# Substitutions in a nanobody against a Thermococcus protein

The target was a nucleotidyltransferase domain-containing protein from Thermococcus.

Target sequence: MPVIPRDELLGILREVKGKLKELLGDDLVEVILFGSYARGEAREGSDVDVLVITRRRLTPEEDWELGELMTDLVLKYGVVVSLVVYPKREEPKDPFFLTAMEEGIKV

Starting nanobody, numbered sequentially along the chain: EVQLVESGGGLVQPGRSLTLSCAASGFSVSNYDVGWYRQAPGKQRELVAAIDSEGIRYADSVKGRFTISRDNAKNSIYLQMNSLRPEDTALYYCAANRKIGPRWFFYWGQGTQVTVSS

Predicted structure:
């Protein structure tokens, strides 16, 4: 996958956020780009790392609907998204989550 | 390397049957929720059948005609498609997903074409 220009990527991620809002409603808290694209270090073949913060765990049906969204991104844009879905916590301690929050870009 | 490879598609007449197969490598299908999607030209992709933590589920449009199964020994997923209709014409692909903590893993294959026409 070639490196995606930042403006194009943000436009794609806003579309993703819109679809997530349709699926989750008020249970969607935030969509955050993190990883190499957020750091400006993306190279050919880099995945697009995305953190989705929710108010609750997703159901199996919602997991399958996320799958539909992911395949659409590959088919439409050639974008492979590495997705992390994280239920909101008052004091998150997961080092992966904290790193993503520090370097991430709100969508 | 994780891979899902579908086979068994083709051109068939209405009312006939087909069996789609999906061979998995790089992970064990027994540890994953598994399912089949389809996408017809000009339509949105839809989940056709799934085996997940809530059991076996089917789209209303295929219930009673399609059967999903999983063979853990062969690390494979199947879709038996009976009483095929022109409306079942689509690219069919298998998928697997699993959650490990907050991380969500989703894999899918390249798909196999099913065309139902006279």
């Amino acid at each position: 996958m070639p490196v995606i220009p930042r403006d194009e990527l943000l436009g794609i991620l806003r579309e993703v956020k819109g679809k997530l809002k349709e699926l989750l409603g008020d249970d969607l808290v935030e969509v955050i780009l993190f990883g190499s694209y957020a750091r400006g270090e993306a190279r050919e073949g880099s995945d697009v790392d995305v953190l989705v913060i929710t108010r609750r765990r997703l159901t199996p049906e919602e997991d399958w609907e996320l799958g539909e969204l992911m395949t659409d991104l590959v088919l439409k844009y050639g974008v492979v998204v590495s997705l992390v879905v994280y239920p909101k916590r008052e004091e998150p301690k997961d080092p992966f989550f904290l790193t993503a929050m520090e370097e991430g870009i709100k969508v | 390397e994780v891979q899902l490879v579908e086979s068994g598609g083709g051109l068939v007449q209405p009312g006939r049957s087909l069996t789609l197969s999906c061979a998995a490598s790089g992970f064990s299908v027994s540890n994953y929720d598994v399912g089949w999607y389809r996408q017809a030209p000009g339509k949105q992709r839809e989940l056709v059948a799934a085996i997940d933590s809530e059991g076996i589920r089917y789209a209303d449009s295929v219930k009673g005609r399609f059967t999903i199964s999983r063979d853990n020994a062969k690390n494979s997923i199947y879709l038996q498609m009976n009483s095929l209709r022109p409306e079942d014409t689509a690219l069919y692909y298998c998928a697997a997903n699993r959650k490990i903590g907050p991380r969500w893993f989703f894999y899918w294959g390249q798909g196999t074409q099913v065309t139902v026409s006279s």

All structures and binding effects here were computed, and only experiments could confirm them.

## Gly35Tyr

Gly35, in the binder's CDR1, only grazed target Trp64. In predicted binding, Gly35Tyr was a large step backward from the starting design, which remained the incumbent. No reliable pose emerged, perhaps because a ring could not fit where glycine had needed so little room.

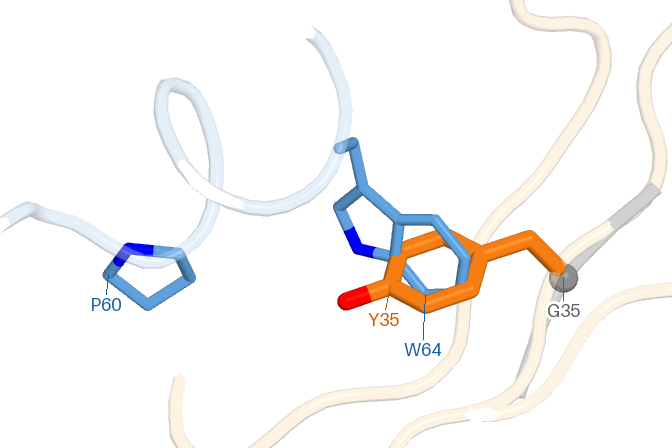
Gly35Tyr is overlaid on the earlier pose near target Pro60 and Trp64, with the old residue gray, the new one orange and the target's residues blue. These views use one predicted model apiece and draw its polar contacts as dashes; the text counts only contacts that most of the models share.

## Asp33Trp

Asp33, also in CDR1, made marginal contact with target Trp64. Introduced into the incumbent, Asp33Trp loosened modelled binding and was dropped. The pose shifted, and Trp33 lay against target Thr71. Binder Ser53 and Asn97 gained contacts, but framework Tyr37 lost its hold on target Trp64 and Glu68, apparently a poor exchange.

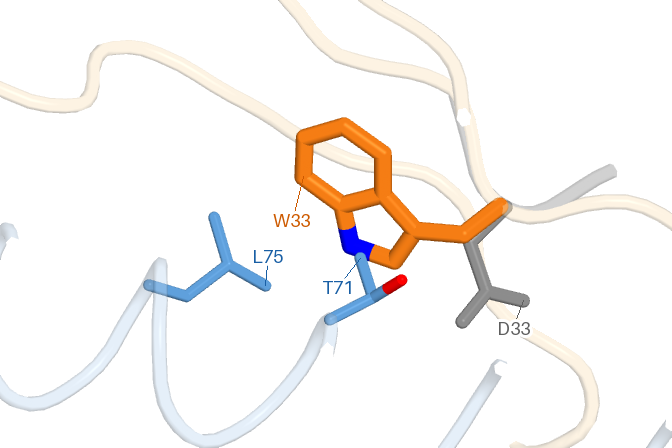
Asp33Trp is shown near target Thr71 and Leu75, with the old binder laid onto the new pose.

## Arg57Asn and Phe106Leu

CDR2 Arg57 rested against target Glu61, and CDR3 Phe106 against target Trp64 and Gly67. With Arg57Asn and Phe106Leu, the binder was predicted to bind far less avidly, so neither was kept. The complex could not be modelled with confidence, and the blame could not be divided.

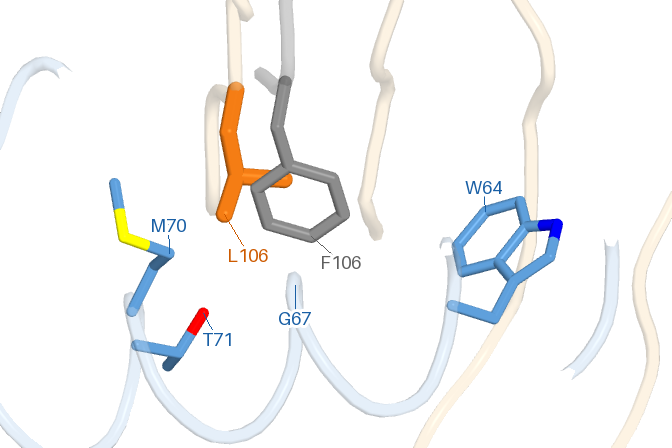
Phe106Leu is shown with target Trp64, Gly67, Met70 and Thr71.

## Gly35Glu and Phe106Arg

Binder Gly35 skimmed target Trp64, while binder Phe106 covered that residue and neighboring Gly67. Carrying Gly35Glu and Phe106Arg, the variant was computed to be a much weaker binder than the incumbent. It had no dependable pose, plausibly because charges are costly to bury against a nonpolar patch.

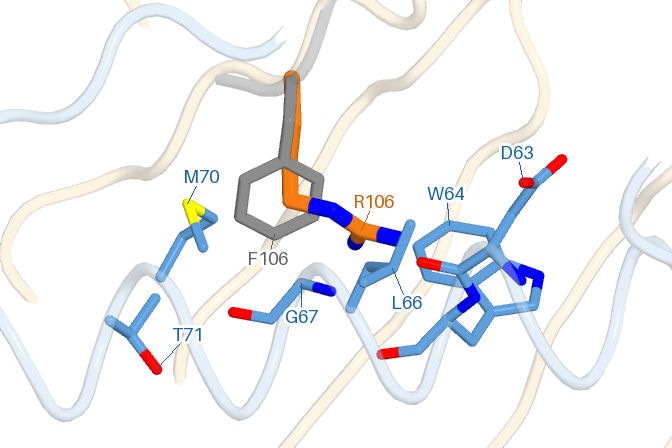
Phe106Arg is overlaid on the earlier pose beside target Trp64, Leu66, Gly67 and Met70.

## Trp104Arg

CDR3 Trp104 lay against target Asp63, Leu66, Gly67, Met70 and Leu83. Trp104Arg was expected to strengthen the complex, and this variant became the incumbent.

Arg104 formed a salt bridge with target Asp63, made a backbone hydrogen bond with target Leu83, and packed against Leu83 and Val85 on that strand. Binder Tyr37 also gained a hydrogen bond to target Glu68, and binder Asn97 met target Trp64. Arginine probably suited the site because its flexible stem could follow the strand while its charged tip reached the acid on the helix.

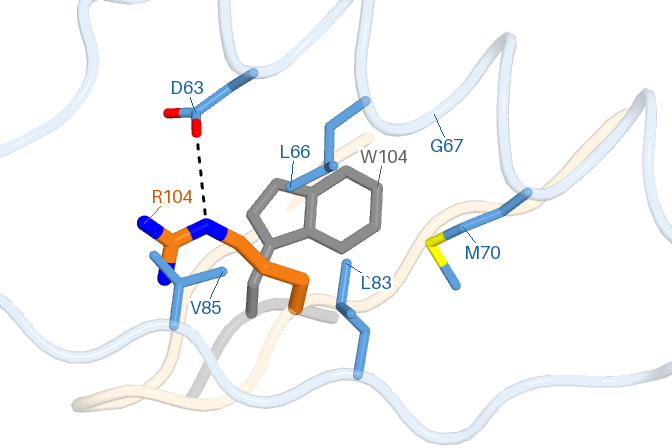
Trp104Arg is shown with target Asp63, Met70, Leu83 and Val85.

## Phe106Ile

Binder Phe106 still sat on target Trp64 and Gly67. In modelled binding, Phe106Ile was a major setback, and phenylalanine stayed. No trustworthy pose was found, so contacts could not explain the loss, but hydrophobicity alone seemed insufficient in this background.

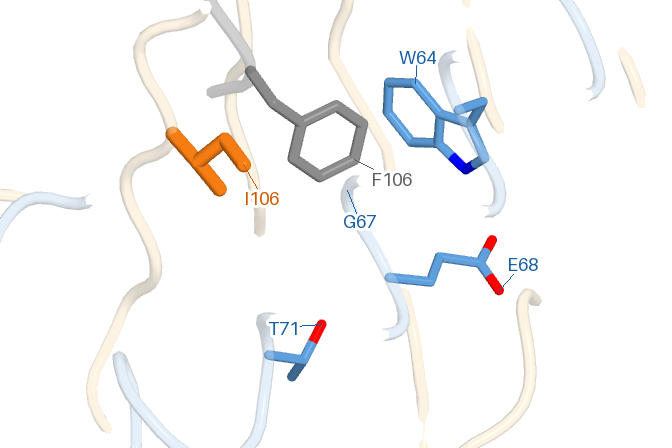
Phe106Ile is shown with target Trp64, Gly67, Glu68 and Thr71.

## Val34Leu, Asn97Leu and Pro102Phe

CDR1 Val34 brushed target Trp64, and CDR3 Asn97 packed against it. CDR3 Pro102 touched target Val84 and Tyr86 and shared a backbone hydrogen bond with Val85 between them. Built into the incumbent, Val34Leu, Asn97Leu and Pro102Phe tightened predicted binding, and all were carried forward.

Leu34 stayed peripheral, while Leu97 contacted target Asp63 and Trp64. Phe102 kept the backbone bond and spread across target Val85, Tyr86, Pro87 and Phe96. Binder Tyr37 lost its bond to target Glu68, and binder Arg103 left target Phe96. Broader nonpolar packing probably outweighed these losses, though no substitution was tested alone.

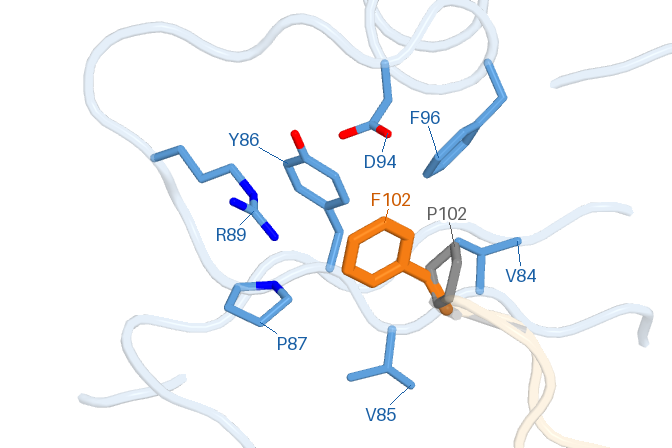
Pro102Phe is shown with target Val84, Val85, Tyr86, Pro87 and Phe96.

## Asp33Met and Ala95Phe

Binder Asp33 now leaned on target Trp64, which CDR3 Ala95 scarcely reached. With Asp33Met and Ala95Phe, the binder was expected to bind much less avidly, and both were discarded. No convincing pose emerged; the larger side chains may have overcrowded the target's tryptophan.

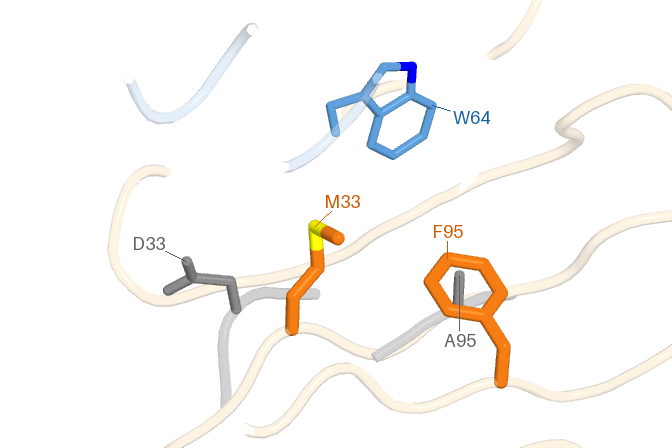
Asp33Met and Ala95Phe are shown with target Trp64.

## Glu54Gly and Arg98Leu

CDR2 Glu54 rested on target Pro60, whereas CDR3 Arg98 had no consistent target contact. Carrying Glu54Gly and Arg98Leu, the variant was predicted to be a stronger binder and became the incumbent.

Gly54 hardly reached target Pro60, and Leu98 found no regular partner, although binder Tyr37 regained its hydrogen bond to target Glu68. The substituted residues' own contacts did not explain the gain, which may have come through loop conformation.

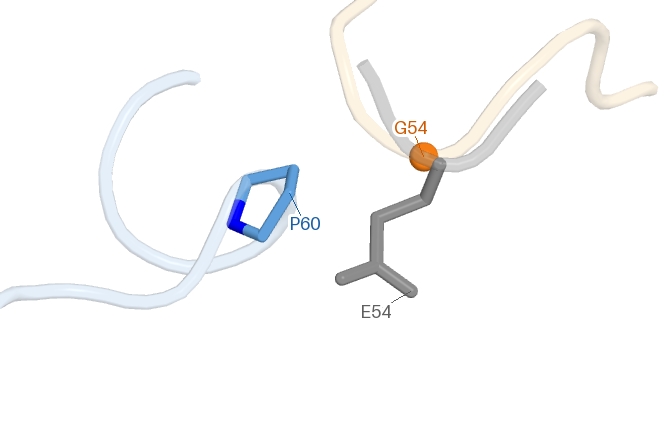
Glu54Gly is shown with target Pro60.

## Phe106Ile in a changed background

By now, binder Phe106 lay against target Leu66, Gly67 and Met70. This time Phe106Ile was expected to leave the complex about as stable, and the incumbent stayed.

Ile106 contacted target Trp64 and Gly67. Binder Ala95 and Trp108 gained interactions, while framework Arg45 lost its salt bridge to target Asp72 and binder Arg104 its packing against target Leu83. These changes may have balanced out. Tolerance for isoleucine evidently depended on the rest of the binder.

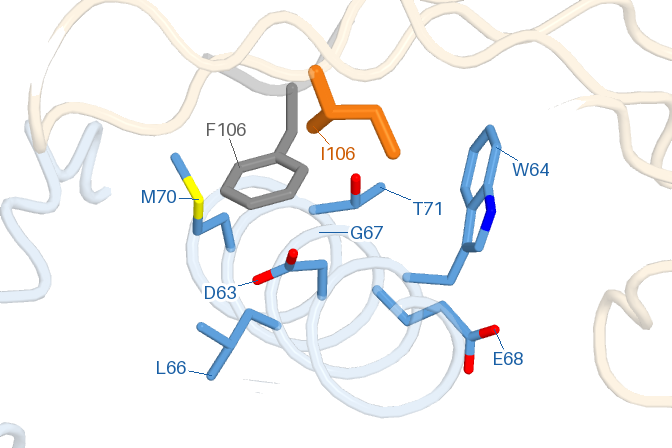
Phe106Ile is shown with target Trp64, Leu66, Gly67 and Met70.

## Ser53Ile and Arg103Tyr

CDR2 Ser53 grazed target Pro60, while CDR3 Arg103 hydrogen-bonded to target Ser82 and touched target Val84. For computed binding, Ser53Ile with Arg103Tyr was a long step backward from the incumbent.

Ile53 made no lasting contact. Tyr103 lost the hydrogen bond and packed against target Val84 and Phe96, while binder Phe102 lost contact with the latter. The adjacent rings may have competed for one partner.

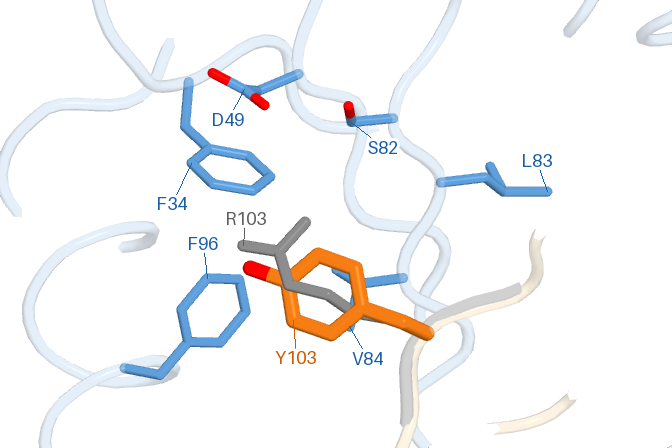
Arg103Tyr is shown with target Asp49, Ser82, Val84 and Phe96.

## Leu34Thr, Ala95Arg and Leu97Val

Binder Leu34 and Ala95 lay at the fringe of target Trp64, and binder Leu97 contacted target Asp63 and Trp64. Placed in the incumbent, Leu34Thr, Ala95Arg and Leu97Val greatly loosened predicted binding and were dropped.

Arg95 reached target Trp64, and new contacts elsewhere included a salt bridge from binder Arg103 to target Asp49. However, Thr34 and Val97 had no stable contacts, and binder Phe102 left target Phe96. The additions apparently could not replace the lost packing.

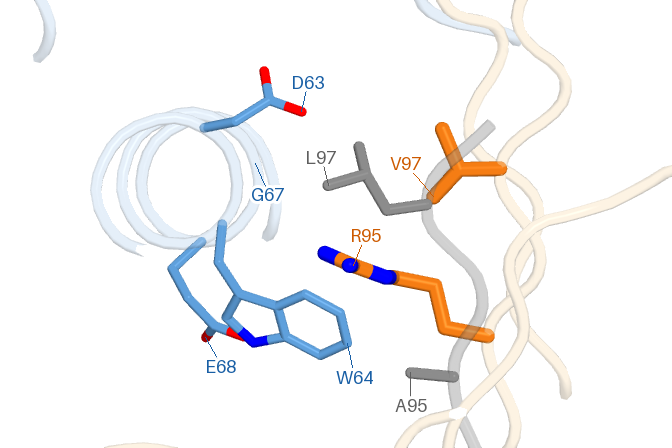
Ala95Arg and Leu97Val are shown with target Asp63, Trp64, Gly67 and Glu68.

## Leu97Phe

Binder Leu97 sat against target Asp63 and Trp64. With Leu97Phe, the binder was modelled as binding less avidly, so leucine stayed. Phe97 touched the same residues, but binder Tyr37 lost its hydrogen bond to target Glu68. The bulkier ring may have disturbed the fit along the helix.

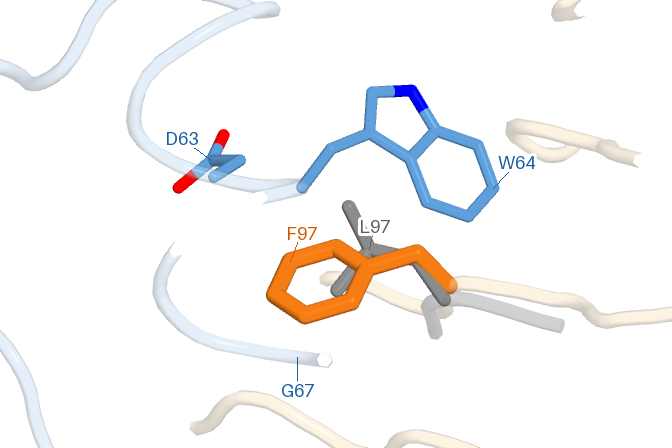
Leu97Phe is shown with target Asp63, Trp64 and Gly67.

## Leu34Trp and Leu97Asp

Binder Leu34 lightly touched target Trp64, while binder Leu97 covered both it and adjacent Asp63. Carrying Leu34Trp and Leu97Asp, the variant was predicted to be a far weaker binder than the incumbent. No reliable pose was obtained. Asp97 may have repelled target Asp63, and Trp34 may have strained the nanobody's own packing.

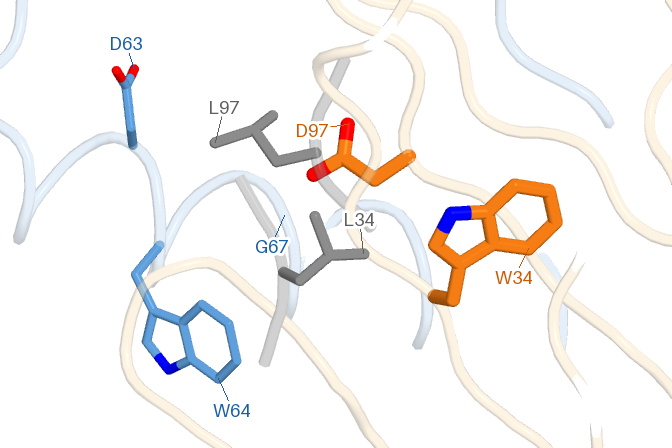
Leu97Asp and Leu34Trp are shown with target Asp63, Trp64 and Gly67.

## Lys99Ser and Arg104Tyr

CDR3 Lys99 and Arg104 both formed salt bridges with target Asp63, and Arg104 also engaged target Leu83 and Val85. Together, Lys99Ser and Arg104Tyr were expected to weaken the complex greatly, and neither was kept.

Ser99 lost steady contact, while Tyr104 kept the backbone bond to target Leu83 and hydrogen-bonded to target Asp63. That neutral bond was probably a poor replacement for the salt bridges. Binder Arg45 also lost its bridge to target Asp72, and binder Phe102 left target Phe96.

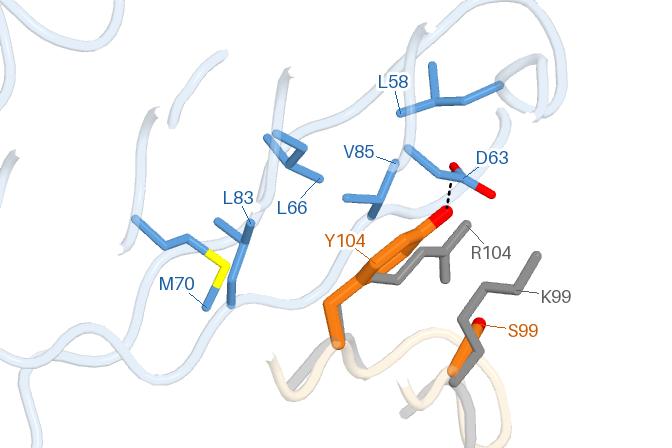
Arg104Tyr and Lys99Ser are shown with target Asp63, Leu66, Leu83 and Val85.

## Phe102Pro and Phe106Asn

Binder Phe102 covered target Val85, Tyr86, Pro87 and Phe96, and binder Phe106 covered target Leu66, Gly67 and Met70. In predicted binding, Phe102Pro with Phe106Asn fell far behind the incumbent.

Pro102 kept the backbone bond to target Val85 but packed only against target Val84. Asn106 touched only target Gly67, hydrogen-bonding to its backbone. Reduced nonpolar coverage was the likely cost.

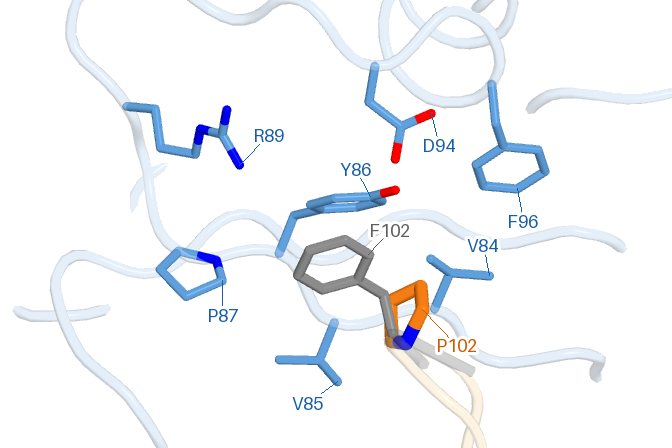
Phe102Pro is shown with target Val84, Val85, Tyr86, Pro87 and Phe96.

## Leu34Asp and Arg103Gly

Binder Leu34 skimmed target Trp64, and binder Arg103 engaged target Ser82 and Val84. Engineered into the incumbent, Leu34Asp and Arg103Gly sharply loosened modelled binding and were discarded.

Asp34 stayed marginal, and Gly103 only brushed target Leu83 and Val84. Binder Arg45, Phe102 and Arg104 also lost interactions, suggesting that a more flexible CDR3 or the new charge had unsettled the wider interface.

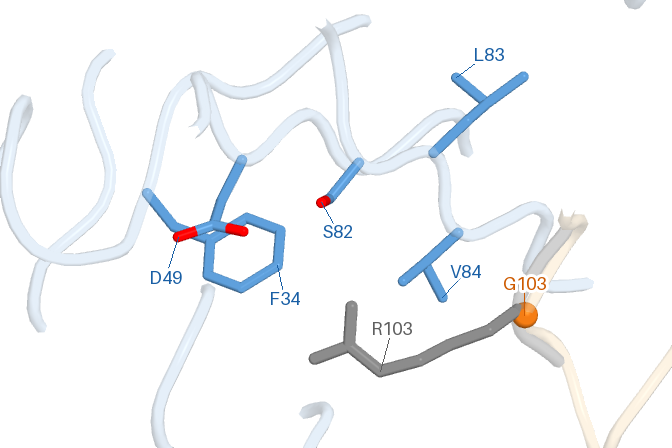
Arg103Gly is shown with target Asp49, Ser82, Leu83 and Val84.

## The final design and what the target wants

The best design carried Val34Leu, Glu54Gly, Asn97Leu, Arg98Leu, Pro102Phe and Trp104Arg. It was predicted to bind far better than the start, with a confidently modelled interface.

Final sequence: EVQLVESGGGLVQPGRSLTLSCAASGFSVSNYDLGWYRQAPGKQRELVAAIDSGGIRYADSVKGRFTISRDNAKNSIYLQMNSLRPEDTALYYCAALLKIGFRRFFYWGQGTQVTVSS

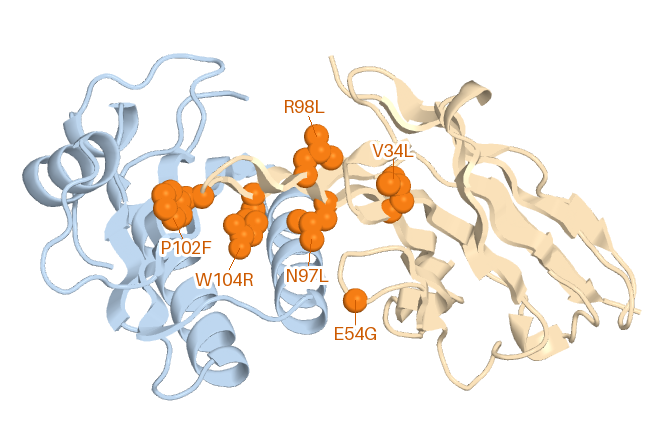
The final complex is shown with the target pale blue, the binder pale orange and the substituted side chains as orange spheres.

The predictions favored a CDR3 spanning the target's Trp64 helix and its strand from Ser82 to Pro87. Positive side chains at binder positions 99 and 104 paired with target Asp63, with Arg104 the only gain isolated by a single substitution. Along the strand, the favored binder made backbone hydrogen bonds through positions 102 and 104 and kept Arg103 beside an aromatic Phe102. That ring's contact with target Phe96 vanished in several much poorer variants.

Along the helix, the predictions favored leucine at binder position 97 and a hydrophobic residue at 106, where phenylalanine was more dependable than isoleucine. Framework Tyr37, Arg45, Leu47 and Trp108 extended this interface. They disfavored added bulk near target Trp64 at binder positions 33, 35 and 97. On the less certain evidence of combined substitutions, they also disfavored enlarging binder position 95, adding charges around that tryptophan, and removing the salt bridges to target Asp63.